Reading the interface of a minibinder for a DUF2087 protein

The starting design is a 68-residue helical minibinder that lays its second and third helices against a DUF2087 domain-containing protein from Pseudomonadota. All structures and outcomes here are computed predictions, and none has been tested by experiment.

Target sequence: MICRESRERLALALRRYTVGRISNDELEDVEIDWRDRGAVAVKRMAWRLYSDMKRHYATDRHAIRGELRRTIAQWIVFLHSDDEYTWPEYSFNQTEDRLLDLVTLGWLNRRRERRWQEFTAAGEYWAWPFARGADLQAHAQKPRYFAGVSRS

Starting design: MYREALEKIERLVNEYDSGSRSAEEVLRELKALFARAVDIILEEDDASEAPALFPALSYTINKIERQQ

Co-folded model of the target and the binder:
Amino acid sequence: MICRESRERLALALRRYTVGRISNDELEDVEIDWRDRGAVAVKRMAWRLYSDMKRHYATDRHAIRGELRRTIAQWIVFLHSDDEYTWPEYSFNQTEDRLLDLVTLGWLNRRRERRWQEFTAAGEYWAWPFARGADLQAHAQKPRYFAGVSRS
Amino acid sequence: MYREALEKIERLVNEYDSGSRSAEEVLRELKALFARAVDIILEEDDASEAPALFPALSYTINKIERQQ
Repeated sequence: MICRESRERLALALRRYTVGRISNDELEDVEIDWRDRGAVAVKRMAWRLYSDMKRHYATDRHAIRGELRRTIAQWIVFLHSDDEYTWPEYSFNQTEDRLLDLVTLGWLNRRRERRWQEFTAAGEYWAWPFARGADLQAHAQKPRYFAGVSRS
Repeated sequence: MYREALEKIERLVNEYDSGSRSAEEVLRELKALFARAVDIILEEDDASEAPALFPALSYTINKIERQQ
């Protein structure tokens, strides 16, 4: 299920956090309809970026730069889509840490994991949260929902 | 401008495909555009057409890099 309002709220909060306008606590407080698997997945991944940190703004020593900025921009593009989230549900933290490493191109906390087969069959890691690069590319021709008009 | 950026991407891809410019030269320019698109997505409240640049640049850069 896709909740457009949840995705727009989360995308706005991610932009504001990433450029230092709101704190990590304010990003964490964003309300998401749990039935939108895509919105939940992105919010959980964003939480992993700061879960061991005190309340802060993404400025100065906490500034988000380079490849992580690019990664978060990709999450925002997904949130401005009606694409379903089709990646497997995992209940163990090791799998999420490996996905975070791949999605952030090894920028954050790196952990070595041994079990990749099931996840590599689900999609293309570099396109996450999109399932495949083709899904991401489809939005190049028809921009949708990214106008900042939904601020509720 | 979004249309100018799309035209530049298309020109760079054509130059790469024709062999008139190297992959290294084309990738350098595409990555500069990509960094700009990322900044627009993150920093501008009303970047209505900028989100389309990201998928185009991401795909194009990945495609050329995979061919190397």

On binder helix 2, Phe34, Val38, Ile41 and Leu42 cover a patch formed by target Thr18, Arg69, Arg70, Ala73 and Ile76. Binder Asp39 and Glu43 form salt bridges with target Arg69, and Asp45, in the following loop, pairs with target Arg21. On helix 3, Phe54 lies beside target Ala73 and Val77, while Pro51, Ala52, Pro55 and Tyr59 face the target stretch from Leu136 to Phe146. Each mutant carries substitutions in the binder and is compared with the baseline, the best design so far.

Problem. What is expected of Ile41→Phe/Pro55→Thr?

Solution. Computed binding goes down sharply. Ile41 touches target Ala73 and Ile76, and Pro55 touches target Leu136, His139 and Ala140. A bulky ring or a polar hydroxyl may fit these sites poorly, but the mutant has no reliable pose to inspect.

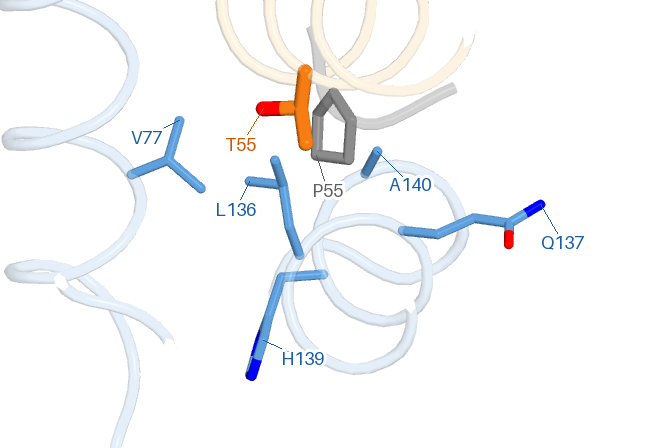
Pro55→Thr near target Leu136, His139 and Ala140, with the old side chain gray, the new one orange and target residues blue. These views use one predicted model apiece and draw its polar contacts as dashes; the discussion ignores those that don't recur across predictions.

Problem. How does Val38→Leu/Ala52→Tyr fare?

Solution. It is predicted to bind far worse, and its placement is uncertain. Val38 sits against target Arg69, Arg70 and Ala73, and Ala52 against target Ala140 and Pro143. Both side chains grow, so crowding is plausible.

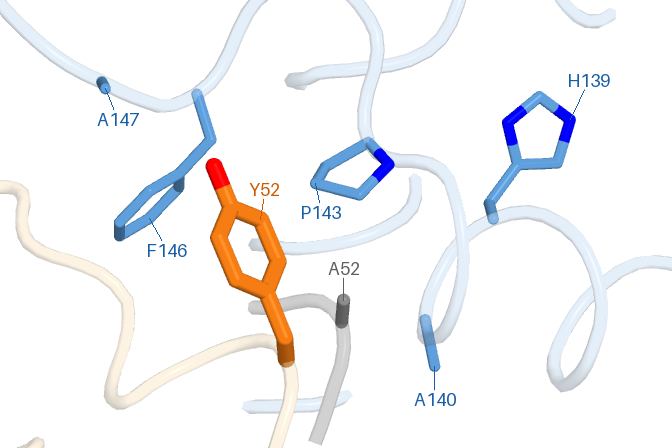
Ala52→Tyr beside target Ala140 and Pro143.

Problem. What does Pro55→Lys/Tyr59→Phe do?

Solution. The pair is expected to hurt badly. A flexible, charged chain replaces the compact proline near target Leu136, and the ring touching target Gln137 loses its hydroxyl. With no dependable complex, neither can be singled out.

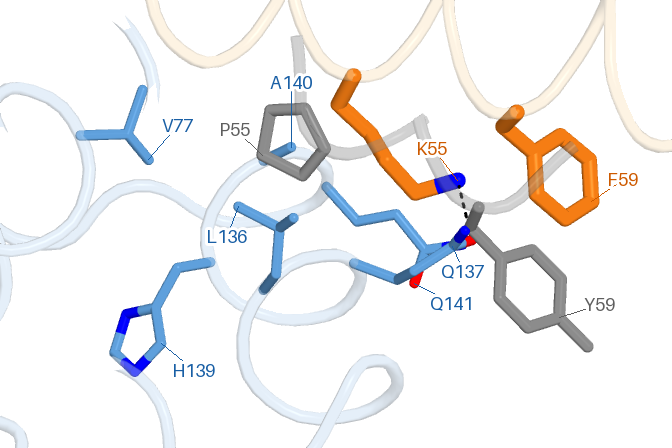
Pro55→Lys/Tyr59→Phe with target Leu136, Gln137 and Ala140.

Problem. How does Pro55→Asn/Ser58→Met compare?

Solution. It is predicted to be very harmful, leaving no clear docking. Ser58 only grazes target Leu136, which Pro55 also contacts. Methionine could offer that leucine more nonpolar surface, but it needs room, and asparagine brings a polar amide to the same patch.

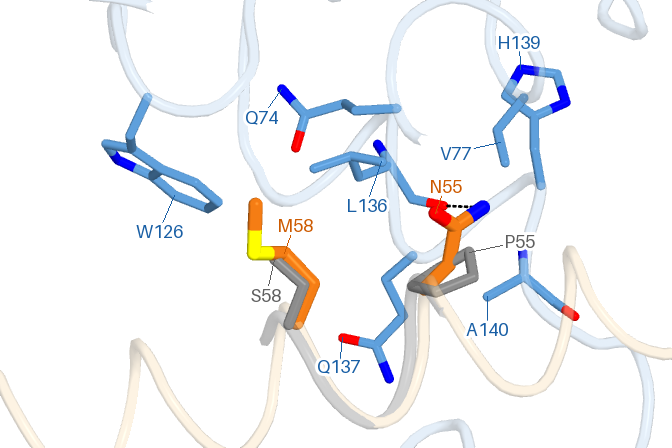
Pro55→Asn/Ser58→Met near target Val77, Trp126 and Leu136.

Problem. What follows from Leu42→Arg/Asp45→Ile?

Solution. Computed binding goes down, and the pose becomes doubtful. Leu42 rests on target Thr18, Arg69 and Ala73, where arginine might meet repulsion. Isoleucine cannot keep the salt bridge from Asp45 to target Arg21.

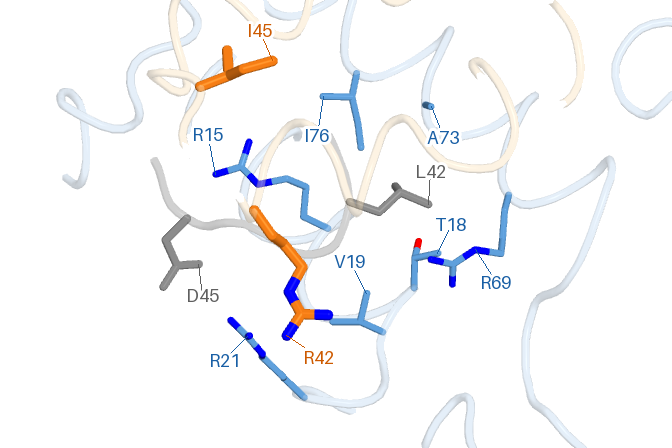
Leu42→Arg/Asp45→Ile laid onto the earlier design's pose, near target Thr18, Arg21 and Arg69.

Problem. Is Phe34→Tyr/Ile41→Leu expected to help or hurt?

Solution. It is expected to hurt greatly. The ring against target Arg70 gains a hydroxyl, and the side chain against target Ala73 and Ile76 moves its branch. No trustworthy pose emerges, and the old contacts do not explain so large a loss.

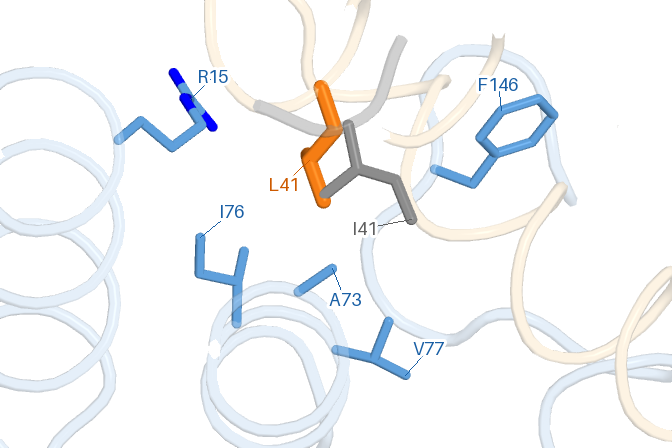
Ile41→Leu beside target Ala73 and Ile76.

Problem. What happens with Leu42→Tyr/Phe54→Leu?

Solution. This mutant is predicted to bind worse, without a settled position. Phe54 spans target Arg70, Ala73, Gln74 and Val77, and leucine may cover that surface less well. The larger residue 42, near target Thr18, could also contribute.

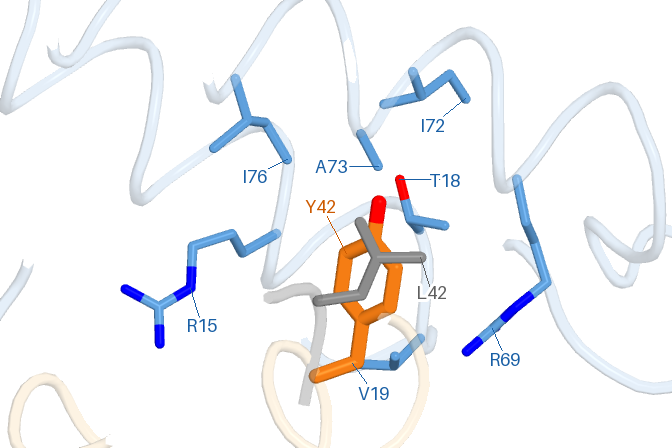
Leu42→Tyr among target Thr18, Arg69 and Ala73.

Problem. What is the effect of Ala52→Val/Ser58→Val?

Solution. Computed binding falls steeply. Small residues facing target Ala140, Pro143 and Leu136 give way to valines, which branch near the backbone. They may crowd the interface or weaken helix 3, though the modelled complex is too uncertain to tell.

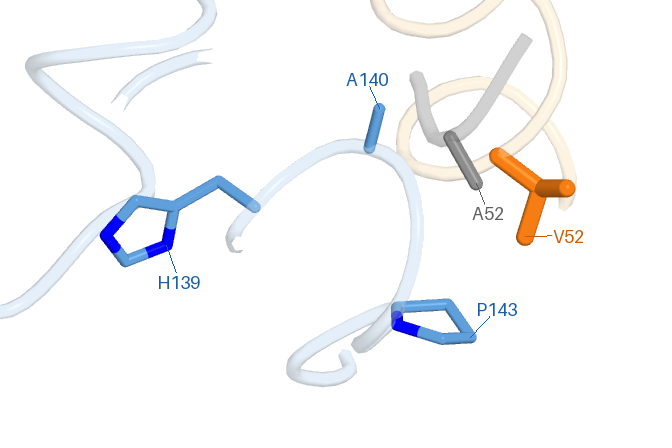
Ala52→Val with target His139, Ala140 and Pro143.

Problem. Where does Val38→Ala/Ile41→Phe lead?

Solution. Much worse binding is predicted, with no convincing pose. Both original residues touch target Ala73, and shrinking one while enlarging the other may spoil their joint fit. Phe41 again appears in a losing pair, but is never tested alone.

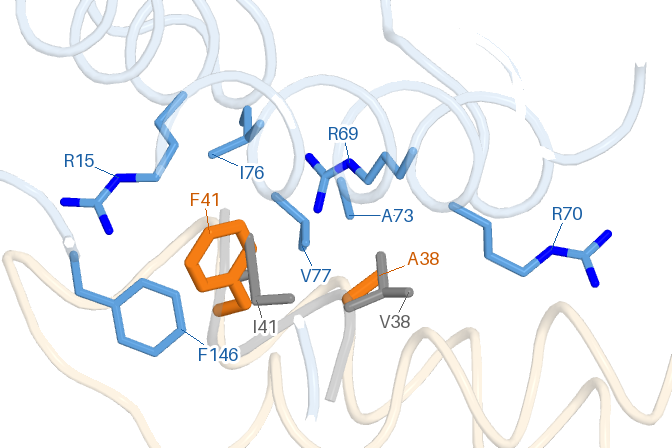
Val38→Ala/Ile41→Phe near target Arg70, Ala73 and Ile76.

Problem. How does Phe54→Ile/Pro55→Trp turn out?

Solution. It is predicted to be harmful. The ring beside target Gln74 and Val77 disappears, while a large one replaces the proline near target Leu136. Bulk may not be transferable between these sites, although the new arrangement is unresolved.

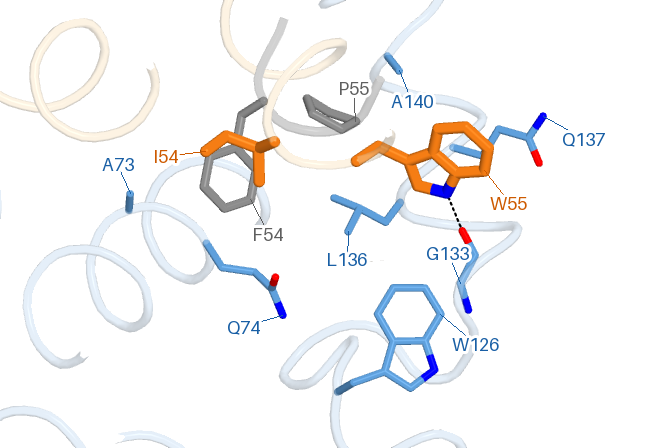
Phe54→Ile/Pro55→Trp with target Ala73, Gln74 and Leu136.

Problem. What is expected of Leu42→Tyr/Pro51→Ile?

Solution. It is predicted to bind better and becomes the baseline. Tyr42 keeps the leucine's partners, adds target Arg15, Val19 and Ile76, and hydrogen bonds to the backbone of target Arg69 and Ala73. Ile51 retains target Phe146 and extends to target Val77 and His80. Nearby, binder Ile41 leaves target Ala73 but gains a backbone hydrogen bond with target Arg15. Broader nonpolar contact probably helps, though Tyr42 lost when paired with Leu54 and cannot simply take the credit.

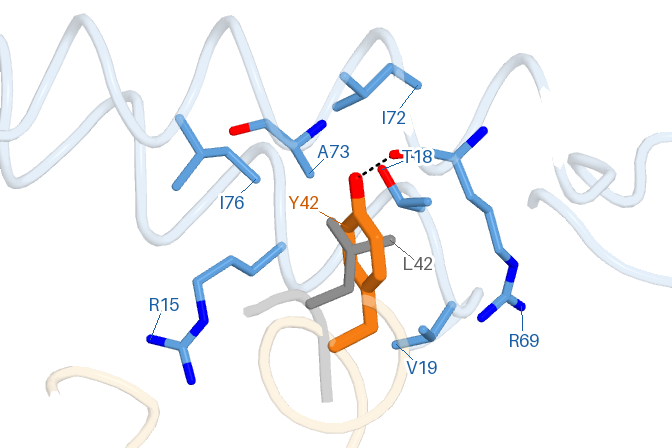
Leu42→Tyr among target Arg15, Val19, Arg69 and Ile76.

Problem. On this baseline, what does Phe34→Arg/Ala56→Ile do?

Solution. Computed binding goes up greatly, and both substitutions are carried forward. Ile56 touches target Ala140 as alanine did, perhaps burying more surface, and binder Tyr59 now reaches target Gly133. Arg34 still lies against target Arg70, bringing like charges together, which is usually unfavorable. These contacts do not account for the size of the gain.

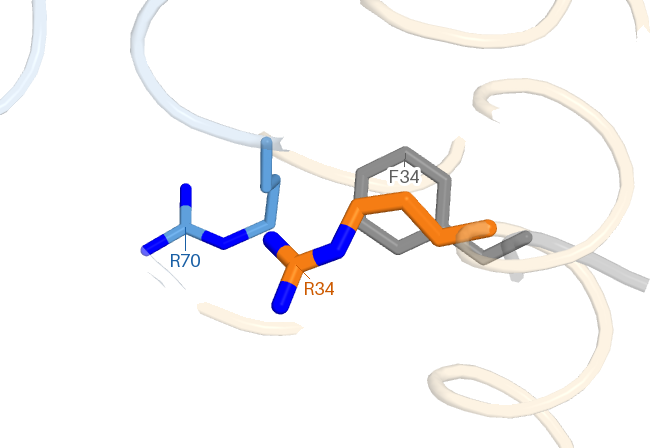
Phe34→Arg beside target Arg70.

Problem. How does Ser48→Phe/Pro55→Arg fare?

Solution. The pair is predicted to be very harmful. Ser48 touches target Phe146, and Pro55 now touches target Val77, Leu136 and His139. Either larger replacement might obstruct docking here, but there is no credible pose to show which.

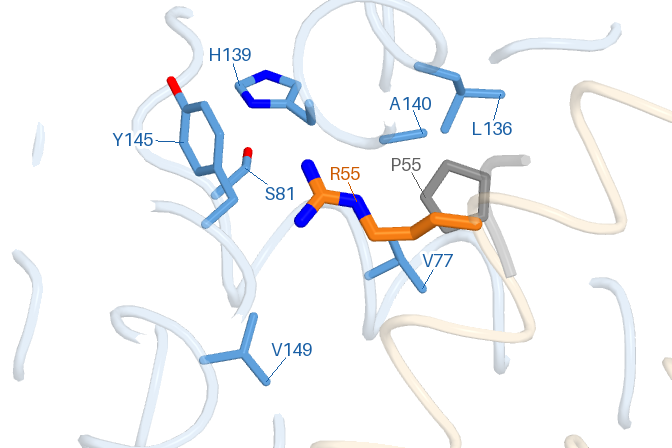
Pro55→Arg near target Val77, Leu136 and His139.

Problem. What follows from Ile41→Gln/Tyr42→Thr?

Solution. Computed binding drops a long way, and placement is unreliable. Both baseline residues contact target Ile76, and Tyr42 also covers target Val19 and Ala73. An amide and a short alcohol probably shield this nonpolar patch poorly.

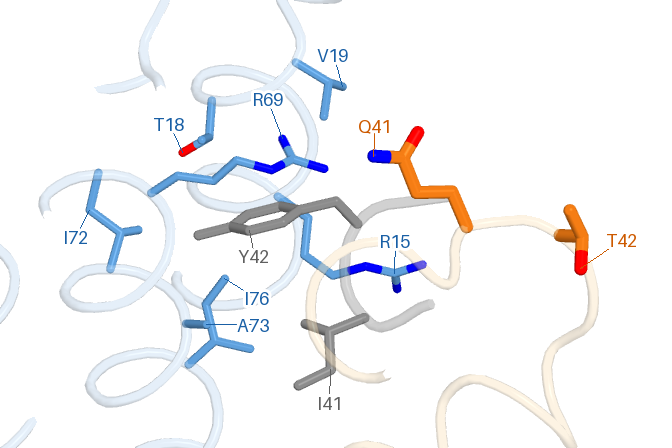
Ile41→Gln/Tyr42→Thr laid onto the earlier design's pose, near target Val19, Ala73 and Ile76.

Problem. What happens with Tyr42→Asn/Asp45→Ser?

Solution. It is expected to hurt severely, with no well-defined complex. Asp45 only brushes target Arg15 in this baseline, so losing the tyrosine's broad contact seems the likelier cause, although a negative charge also disappears.

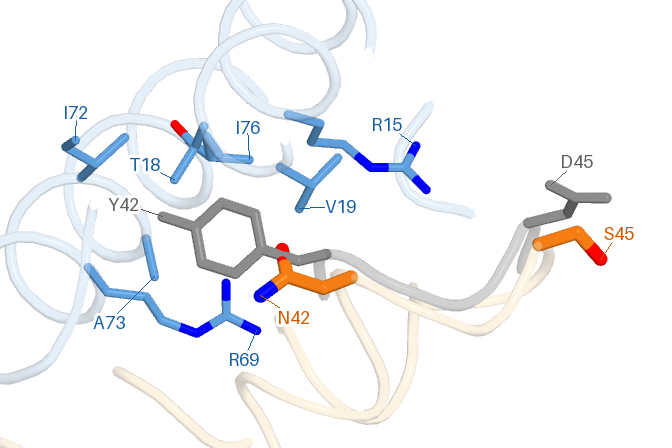
Tyr42→Asn/Asp45→Ser laid onto the earlier design's pose, near target Arg15, Thr18 and Arg69.

Problem. How does Tyr42→Leu/Pro55→Arg compare?

Solution. It is predicted to be helpful and becomes the baseline. The restored Leu42 covers less than tyrosine, touching target Arg15, Thr18 and Arg69. Arg55 lies along target Val77, Phe130, Leu136 and Ala140 and hydrogen bonds to the backbone of target Asp135, Leu136 and Ala138, which proline's side chain cannot do. Binder Asp45 gains a salt bridge with target Arg15, and binder Tyr2 a hydrogen bond with target Gln141. These bonds plausibly drive the gain, but the earlier loss alongside Phe48 and Tyr42 suggests that Arg55 depends on its surroundings.

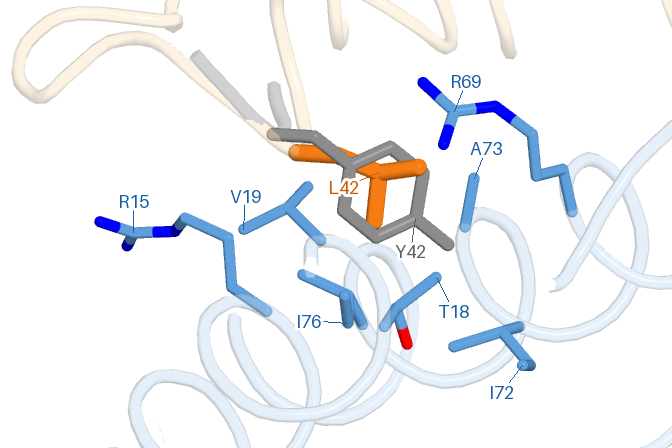
Tyr42→Leu among target Arg15, Thr18 and Arg69.

Problem. What is the effect of Asp45→Trp/Asn62→Phe?

Solution. Computed binding goes down. Trp45 trades the salt bridge with target Arg15 for contact with target Val149, while Phe62 meets target Trp126 just as asparagine did. Binder Tyr2 also loses its hydrogen bond, so the added rings may not repay the lost polar contacts.

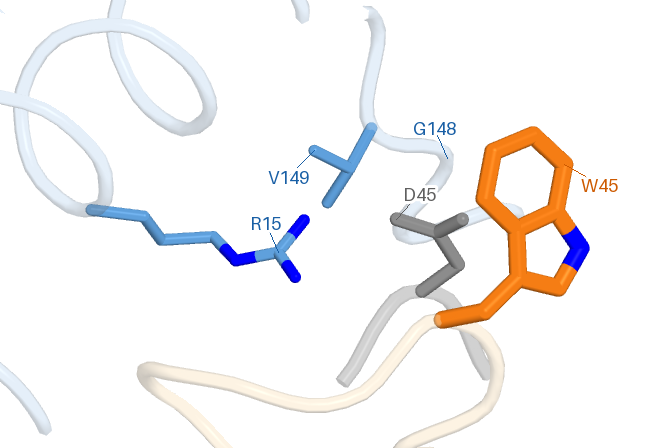
Asp45→Trp with target Arg15, Gly148 and Val149.

Problem. What does Ser48→Leu/Arg55→Leu do?

Solution. It is predicted to be harmless but no real improvement, so the baseline stays. Residue 48 shifts from target Phe146 to Pro143. Leu55 gives up arginine's hydrogen bonds but nestles among target Val77, Leu136, His139, Ala140 and Tyr145. Binder Tyr59 gains a hydrogen bond to target Gln137 as Tyr2 loses its own. Gains and losses appear to balance.

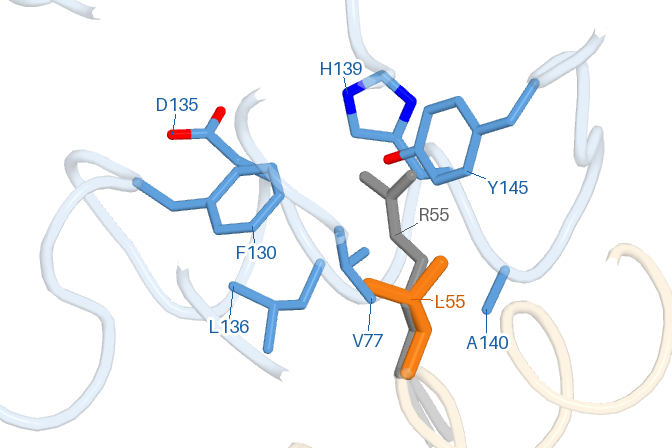
Arg55→Leu among target Val77, Leu136, His139 and Tyr145.

The best design overall carries Phe34→Arg/Pro51→Ile/Pro55→Arg/Ala56→Ile and is predicted to bind far better than the start, with a confidently modelled interface.

Final design: MYREALEKIERLVNEYDSGSRSAEEVLRELKALRARAVDIILEEDDASEAIALFRILSYTINKIERQQ

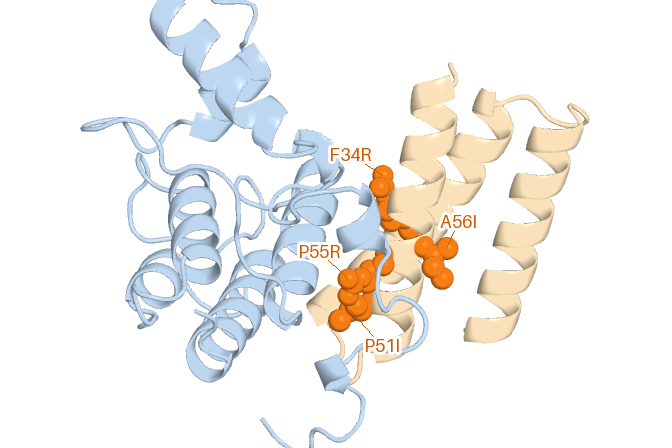
The whole final complex, with the target pale blue, the binder pale orange and side chains that differ from the start as orange spheres.

On binder helix 2, the predictions favor nonpolar Val38 and Ile41, with leucine or tyrosine at 42, against the target helix bearing Ala73 and Ile76. Acidic residues at binder positions 39, 43 and 45 complement the target's nearby arginines. On helix 3, they favor Ile51 and Phe54 around target Val77, with a small Ala52 and a larger Ile56 at target Ala140. Binder position 55 suits arginine reaching the target backbone, or leucine in the company of Leu48. Arg34 belongs to the favored combination, though its own contribution is unknown.

The predictions disfavor mutants that replace binder Val38, Ile41 or Phe54, enlarge Ala52 or Ser58, put a small polar residue at 42, or remove the charge at 45. Every substitution is tested with a partner, so these preferences are firmer for the combinations than for any single residue.